# Fitting a minibinder to the strands of an LppP/LprE lipoprotein

A site built from β-strands posed a mixed chemical problem. On this target, an LppP/LprE lipoprotein from Cyanophyceae (possibly a single domain of it), leucines and phenylalanines lay among arginines, a lysine and small polar residues. A binder had to cover greasy surface without stripping water from polar groups and leaving them unpaired.

Target sequence: MQNWNNLGQMIPNPPKIDADLPSVDRCKDQLREVKTPQERSIVKAGWELFGSQQIYDETIVITAMSGVDGMCRPLGYQGFVFVGKQFAGTLSPQPVNSRTDGDISRIFLNNSSGLLIEYKRYNTNDPLCCPSGITRVLFKIEPKNAQPLLIPVRFLDNS

Starting minibinder, 63 residues: NYGFDKSIDPEFARVPIEDLINEGETADEIYDFLVDYYSDDKGGPLSKKQKKGLWKMIEDLMQ

The two are predicted to dock like this:
């Protein structure tokens, strides 16, 4: 499996959102307030924060989105991993849309050298409330003295 | 249960083991993969106790 994260990479900018979609301002009650330098760097890159920040030791996972749909659901969202103040990489090669690509449903962050991400995906004919497909990605974080690197090591498809 | 210290969460270990079993991996393949996975340059290799615990969890889940 090829790693989409590169040593020393910058936080990517969000994809351009369709101008016909509503502004995130309509959904402000669902946005999360910036509280940390890591979160500030993500917002500075153009993202909107949502969900909860996950922390274990110096490892921090933050989710953010490019925009919202008409029901205030996240569009073009991404997971970002930091070790301390240094950006280690993203949880997916491209931002995802929850209705077509899947949602991050669980983050297992209980080890200093890695994490496991669970995505819920829709199978054909699933109701909107209840995606039945599961894909998990097991990541490792290589500690480089100056720069951490987030590495996807295994995709586990349990469809 | 498995003698894991706080560095390995049992649920974090159990879930990928179950997935790897479902993909048709053998106990030896799962063990070798996860021993390598939990080892790193900074933290070093797993202890003998952690390795025994990991093997036991794999055995129990394959029953």
């Amino acid at each position: 499996m090829q790693n989409w994260n590169n040593l020393g990479q910058m936080i990517p900018n969000p994809p351009k959102i369709d101008a016909d979609l509503p502004s995130v301002d309509r959904c402000k009650d669902q946005l999360r307030e910036v509280k940390t330098p890591q979160e500030r760097s993500i917002v500075k890159a153009g993202w909107e924060l949502f969900g909860s920040q996950q922390i274990y030791d110096e490892t921090i996972v933050i989710t953010a989105m490019s925009g919202v749909d008409g029901m205030c659901r996240p569009l073009g969202y991404q997971g970002f991993v930091f070790v301390g103040k240094q950006f280690a990489g993203t949880l997916s090669p491209q931002p995802v849309n929850s209705r077509t690509d899947g949602d991050i449903s669980r983050i297992f962050l209980n080890n200093s050298s890695g994490l496991l991400i669970e995505y819920k995906r829709y199978n054909t004919n699933d109701p909107l409330c209840c995606p039945s497909g599961i894909t998990r990605v097991l990541f490792k974080i290589e500690p480089k003295n100056a720069q951490p690197l987030l590495i996807p090591v295994r995709f586990l498809d349990n469809s | 249960n498995y003698g894991f210290d706080k560095s390995i969460d049992p649920e974090f270990a159990r879930v990928p083991i179950e997935d790897l079993i479902n993909e048709g991996e053998t106990a030896d393949e799962i063990y070798d993969f996860l021993v390598d996975y939990y080892s790193d340059d900074k933290g070093g290799p797993l202890s003998k106790k952690q390795k025994k615990g990991l093997w036991k969890m794999i055995e129990d889940l394959m029953q």

Every structure and every effect on binding was computed, and none was measured. Each mutant was compared with the template, meaning the best design so far, and only a superior mutant replaced it.

## Asp9→Leu

Binder Asp9, in the loop before helix 1, lay against target Asn110 and hydrogen-bonded to it. With leucine there, the mutant was far inferior by the score, and it could not be placed reliably on the target. The loop may have needed a small polar side chain beside the asparagine's amide.

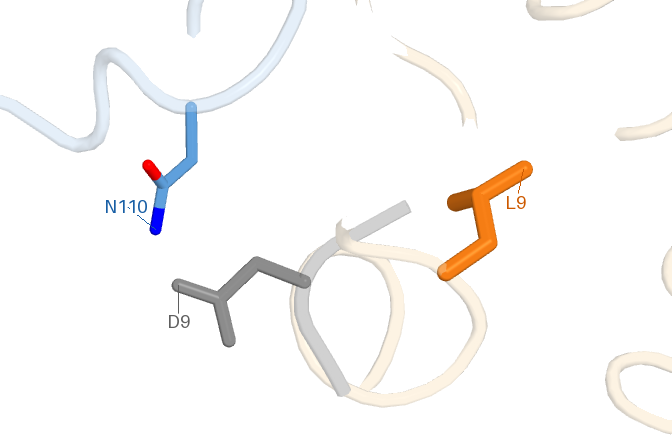
Asp9→Leu is overlaid on the template's pose, with the old side chain gray, the new one orange and target Asn110 blue. In every panel, a dashed line is a polar contact in that particular model; the description keeps to bonds found in a majority of the models.

## Glu23→Val

In helix 1, binder Glu23 formed a salt bridge with target Arg154. Valine left the score essentially unchanged, though it made no lasting contact with the target. The bridge seemed dispensable in this template, perhaps because binder Glu25 paired with the same arginine.

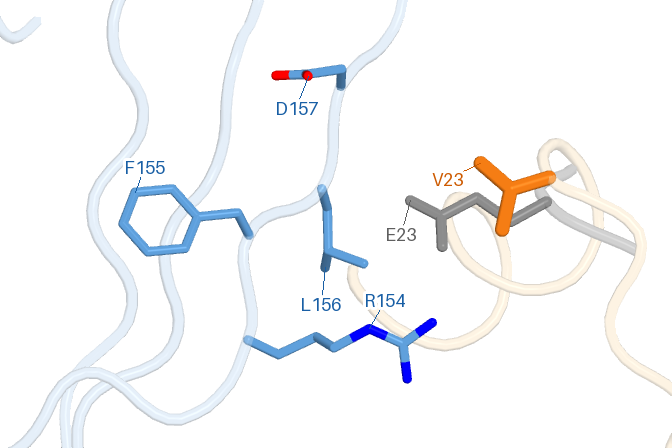
Glu23→Val is shown near target Arg154, Phe155, Leu156 and Asp157.

## Phe12→Met

The ring of binder Phe12, in helix 1, rested among target Phe108, Asn111, Leu115, Leu116 and Leu138. Methionine proved far inferior to it, and no dependable model of the complex emerged. A flexible chain, although hydrophobic, probably could not fill this patch as a broad, rigid ring did.

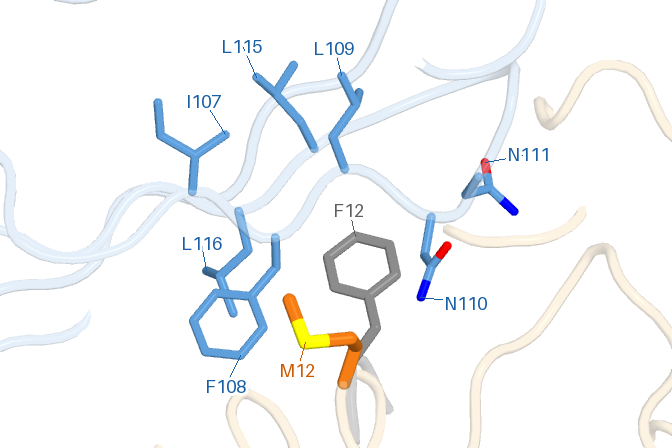
Phe12→Met is overlaid on the template's pose, beside target residues including Phe108, Leu115 and Leu116.

## Tyr37→Gln

Binder Tyr37, in helix 2, hydrogen-bonded to the backbone of target Leu115 and Phe139. It also touched target Leu138, Val153 and Lys140, with a backbone hydrogen bond to the lysine. By the score, glutamine was much inferior. Its placement was uncertain, but an amide likely lacked both tyrosine's reach and its flat packing surface.

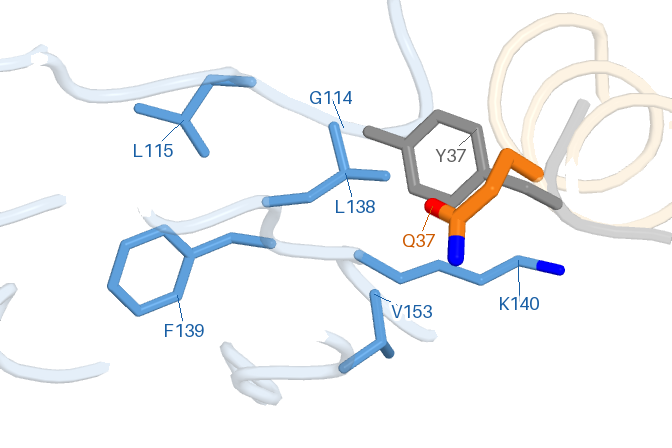
Tyr37→Gln is superimposed on the template's pose near target Leu115, Leu138, Phe139 and Val153.

## Pro16→Phe

Binder Pro16, in helix 1, only grazed target Leu116 and Leu156. Putting phenylalanine there gave an inferior mutant with no clear binding orientation. The ring may have been too large for the space between the helix and the leucines.

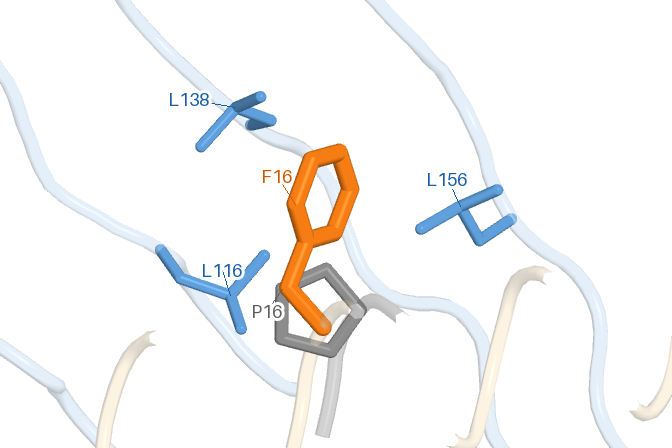
Pro16→Phe appears with target Leu116, Leu138 and Leu156.

## Glu25→Leu

From the loop after helix 1, binder Glu25 made a salt bridge to target Arg154. The leucine mutant scored as far inferior, and its position on the target was unresolved. Loss of the charge pair was a plausible cause, suggesting that the two glutamates near this arginine were not equally expendable.

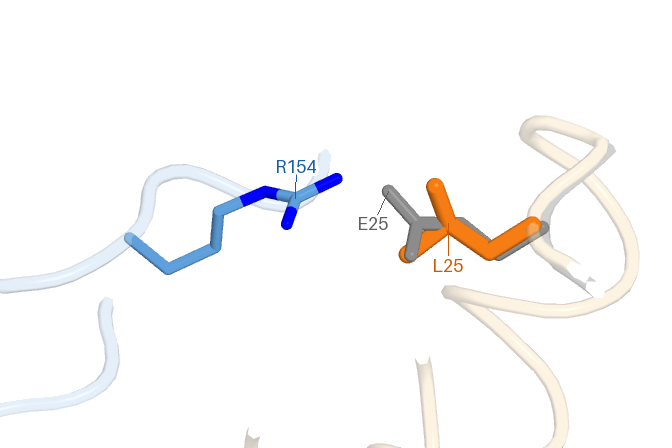
Glu25→Leu is laid over the template's pose beside target Arg154.

## Phe33→Tyr

Binder Phe33, in helix 2, pressed against target Leu138, Val153 and Arg154. Tyrosine added a hydroxyl to the ring, and the result was far inferior to the template. No trustworthy pose was obtained. The hydroxyl may have crowded its neighbours or been buried without a hydrogen-bond partner.

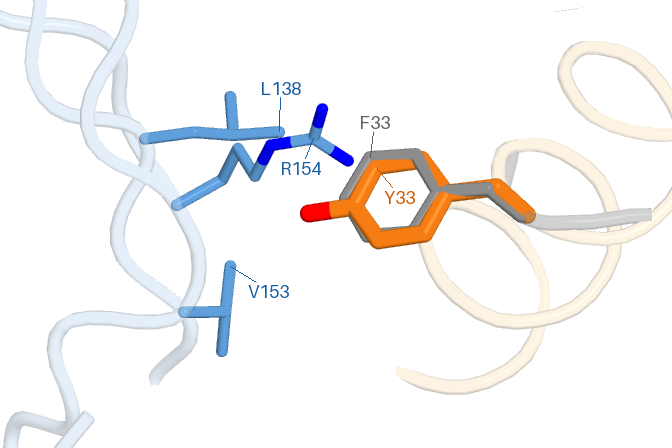
Phe33→Tyr is overlaid on the template's pose with target Leu138, Val153 and Arg154.

## Lys42→Gln

Binder Lys42, in helix 2, had no persistent contact with the target. Exchanging it for glutamine made the design far inferior by the score and left its docking uncertain. The interface contacts did not explain this result.

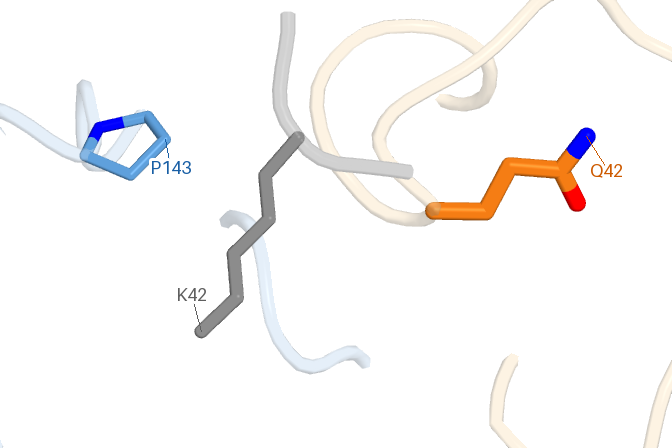
Lys42→Gln is superimposed on the template's pose, with target Pro143 drawn.

## Asp19→Phe

In helix 1, binder Asp19 formed a salt bridge with target Arg136, hydrogen-bonded to Asn158 and touched Leu156. Phenylalanine was inferior here, and the complex could not be modelled with confidence. A hydrocarbon ring could replace neither polar interaction, which probably outweighed anything it offered the leucine.

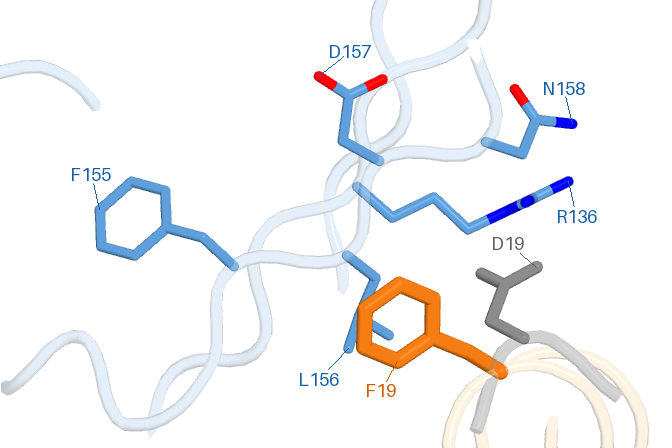
Asp19→Phe is shown near target Arg136, Leu156 and Asn158.

## Ser39→Glu

Binder Ser39, in helix 2, made only glancing contact with target Lys140. The score placed the glutamate mutant as far inferior, and no reliable pose accompanied it. The contacts offered no clear reason, but a nearby lysine was evidently not enough to make an added acid useful.

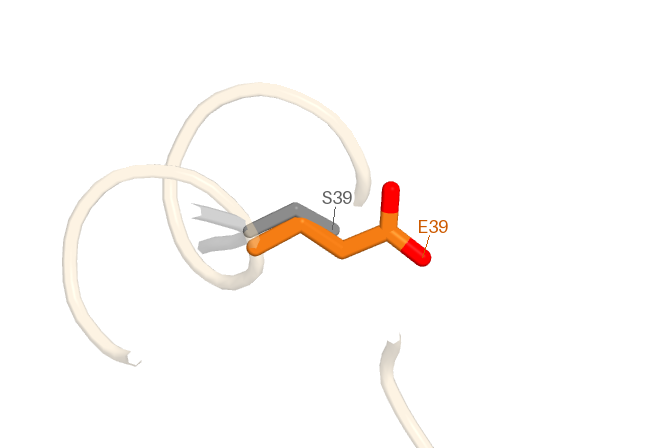
Ser39→Glu is laid over the template's pose, with no target residue close enough to be drawn.

## Glu23→Asn

Binder Glu23, the helix 1 partner of target Arg154, was changed to a shorter, neutral amide. Mutant and template came out about level, so the starting design stayed. Asparagine lost the salt bridge and merely brushed target Leu156 and Asp157. Like valine, it suggested that this template depended little on position 23.

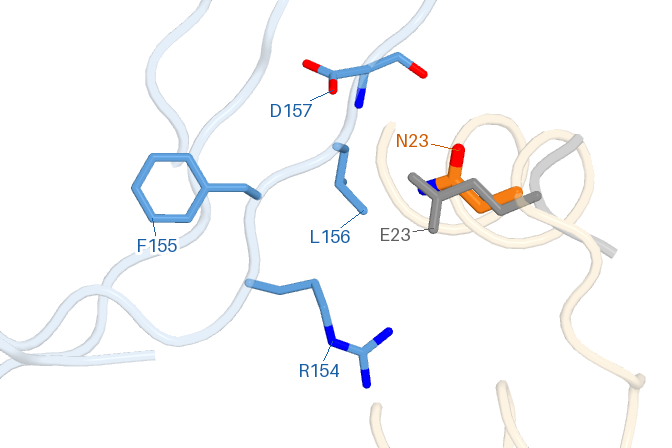
Glu23→Asn appears beside target Arg154, Leu156 and Asp157.

## Pro16→Val

Valine was next to replace binder Pro16, which had been skimming target Leu116 and Leu156. This mutant was superior by the score and became the template. Val16 packed against target Leu138. Elsewhere, binder Phe12 gained contact with target Gly114, while binder Asp40 stopped packing against target Ser113.

A compact, branched side chain probably fitted a gap that proline underfilled and phenylalanine overfilled. Valine also restored a backbone NH to the helix, but so had phenylalanine, so that alone was unlikely to be the explanation.

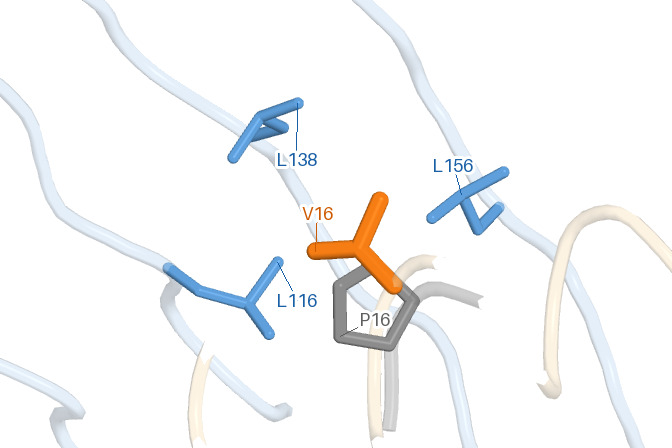
Pro16→Val is shown with target Leu116, Leu138 and Leu156.

## Asp41→Val

Binder Asp41, in helix 2, held no stable contact with the target. With valine in its place, the design was far superior, and the template now carried both Val16 and Val41. The new side chain settled against target Ser113 and Gly114. Binder Val16 also reached target Leu116, while binder Tyr37 lost its packing and backbone hydrogen bond with target Lys140.

Glycine leaves its stretch of backbone open to close approach. Valine could plausibly cover that surface without the cost of pulling a carboxylate out of water.

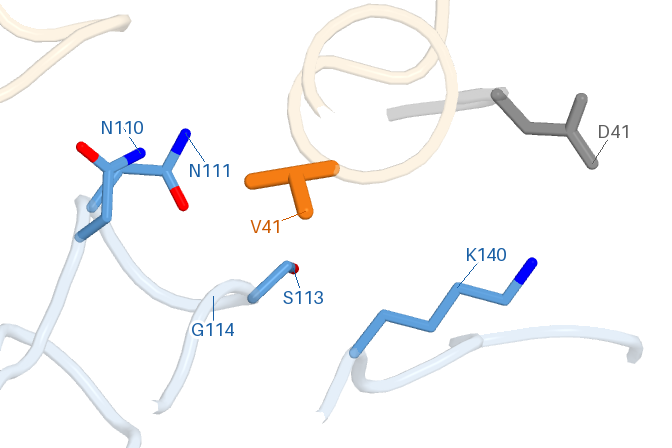
Asp41→Val is shown near target Ser113, Gly114 and Lys140, with the old binder laid onto the new pose.

## Val41→Ile

Binder Val41, resting on target Ser113 and Gly114, was enlarged by one carbon to isoleucine. The score hardly moved, and valine was retained. Isoleucine kept both contacts and added target Lys140, so either branched side chain seemed sufficient, with no evident reward for the extra contact.

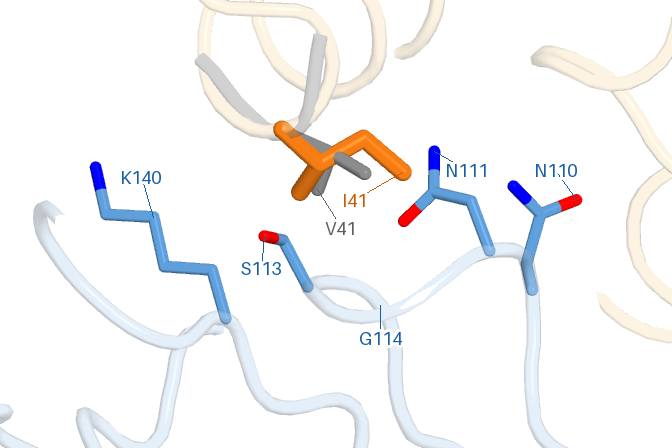
Val41→Ile appears with target Ser113, Gly114 and Lys140.

## Tyr37→Leu

In this template, binder Tyr37 still hydrogen-bonded to the backbone of target Leu115 and Phe139, and it lay against Leu138, Phe139 and Val153. The leucine mutant was far inferior. Of those partners, only Leu138 remained, and binder Val16 lost target Leu116 as well. Taken with glutamine, this suggested that the position needed both the ring and its hydroxyl, since neither a polar nor a greasy substitute sufficed.

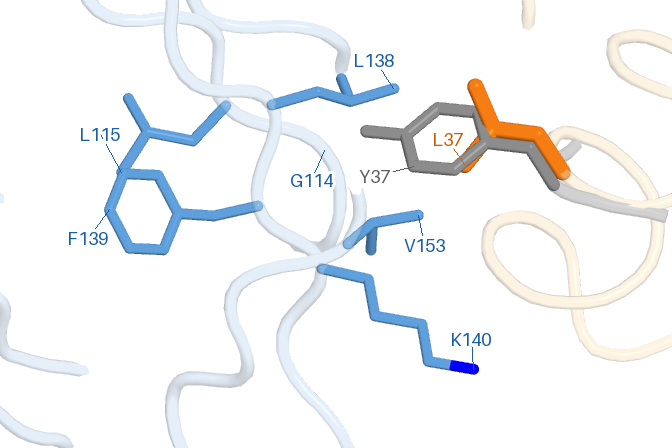
Tyr37→Leu is shown among target Leu115, Leu138, Phe139 and Val153.

## Leu20→Tyr

Binder Leu20, in helix 1, leaned on target Arg154 and Leu156. Mutation to tyrosine yielded a far inferior score. The ring kept both partners, but contacts vanished between binder Phe12 and target Gly114, binder Val16 and target Leu116, and binder Phe33 and target Arg154. Its bulk may have propped the rest of the interface away.

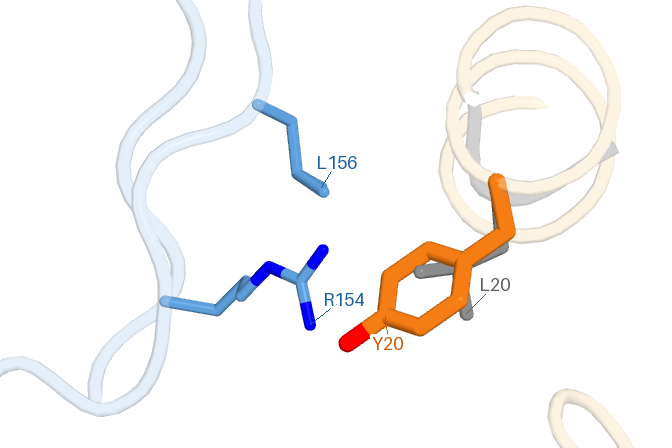
Leu20→Tyr appears beside target Arg154 and Leu156.

## Glu23→Asn, alongside Val16 and Val41

Binder Glu23 now touched target Leu156 and hydrogen-bonded to the backbone of Asp157, in addition to pairing with Arg154. Asparagine was inferior by the score in this setting. It scarcely reached Leu156 and Asp157, binder Val16 lost target Leu116, and binder Asp40 came near the like charge of target Glu142. A previously neutral mutation had become costly, probably because the glutamate had more to lose.

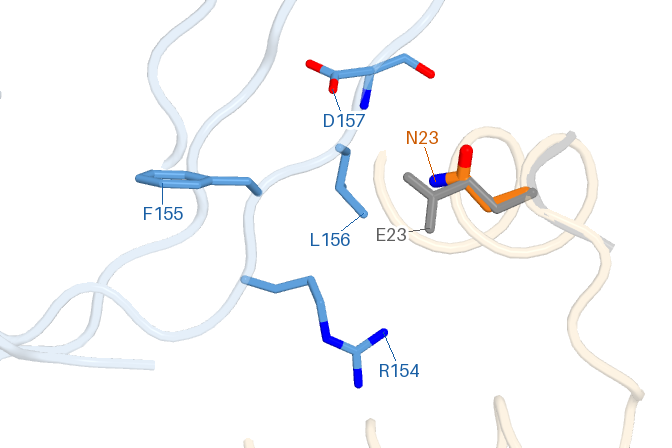
Glu23→Asn is drawn with target Arg154, Phe155, Leu156 and Asp157.

## Asp19→Glu

Binder Asp19 lay against target Arg136 and Leu156, with a salt bridge to the arginine and a hydrogen bond to Asn158. Glutamate, one methylene longer, scored as inferior. All those interactions survived, but binder Val16 parted from target Leu116. Alongside the phenylalanine result, this implied that a short side chain mattered here, and that charge alone was not enough.

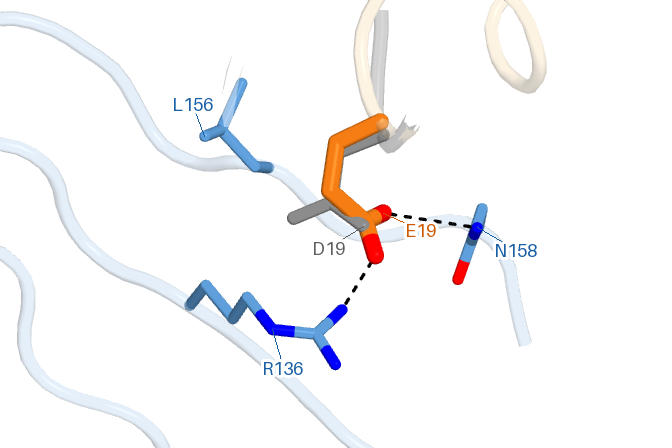
Asp19→Glu is shown with target Arg136, Leu156 and Asn158.

## Tyr38→Phe

Binder Tyr38, in helix 2, was only just in touch with target Asn110. Removing its hydroxyl produced a superior mutant, which became the template. Phe38 packed against Asn110, while binder Asp40 ceased packing against target Lys140 but still formed a salt bridge with it. Without a hydroxyl to accommodate or keep hydrated, the ring may have approached more closely.

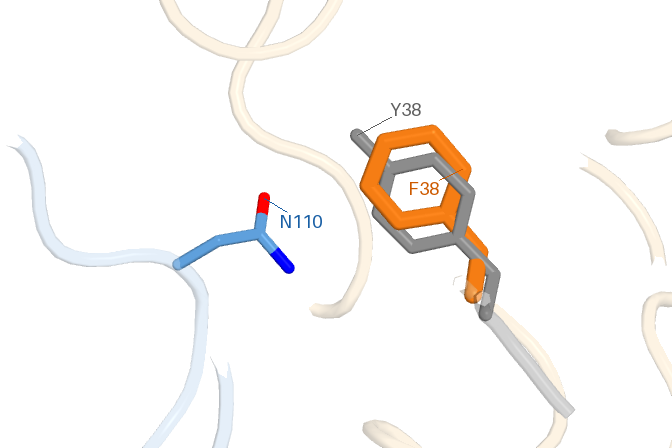
Tyr38→Phe appears beside target Asn110.

## Pro16→Val, Asp41→Val and Tyr38→Phe together

The best design overall carried these three mutations. It was far superior to the start by the score, and its interface was predicted with confidence.

Final sequence: NYGFDKSIDPEFARVVIEDLINEGETADEIYDFLVDYFSDVKGGPLSKKQKKGLWKMIEDLMQ

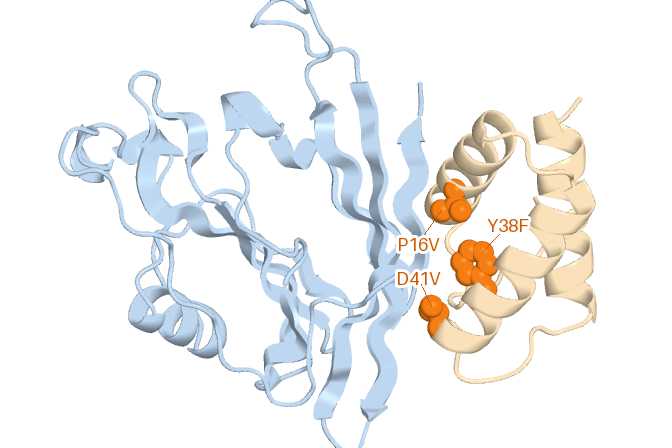
The whole final complex is shown with the target pale blue, the binder pale orange and the side chains that differ from the start as orange spheres.

What did this target want from a binder? The predictions favored an aromatic core: binder Phe12 on the patch around target Phe108, Leu116 and Leu138, binder Phe33 against target Leu138 and Val153, and binder Tyr37 hydrogen-bonded to the target backbone. Around that core, they favored closely sized hydrophobic residues on the binder, with valine at 16, leucine at 20, phenylalanine at 38, and valine or isoleucine at 41.

At the polar margin, the models preferred acids facing the arginines: a short binder Asp19 for target Arg136, and binder Glu25 for target Arg154, supported by binder Glu23 once both valines were present. They also favored keeping binder Asp9 beside target Asn110 and, for reasons the contacts did not reveal, binder Ser39 and Lys42.

The binder changes predicted to be worth avoiding were large rings at 16, 19 or 20, a longer acid at 19, a hydroxyl at 33, loss of the ring at 12 or 37, and leucine in place of the acids at 9 and 25.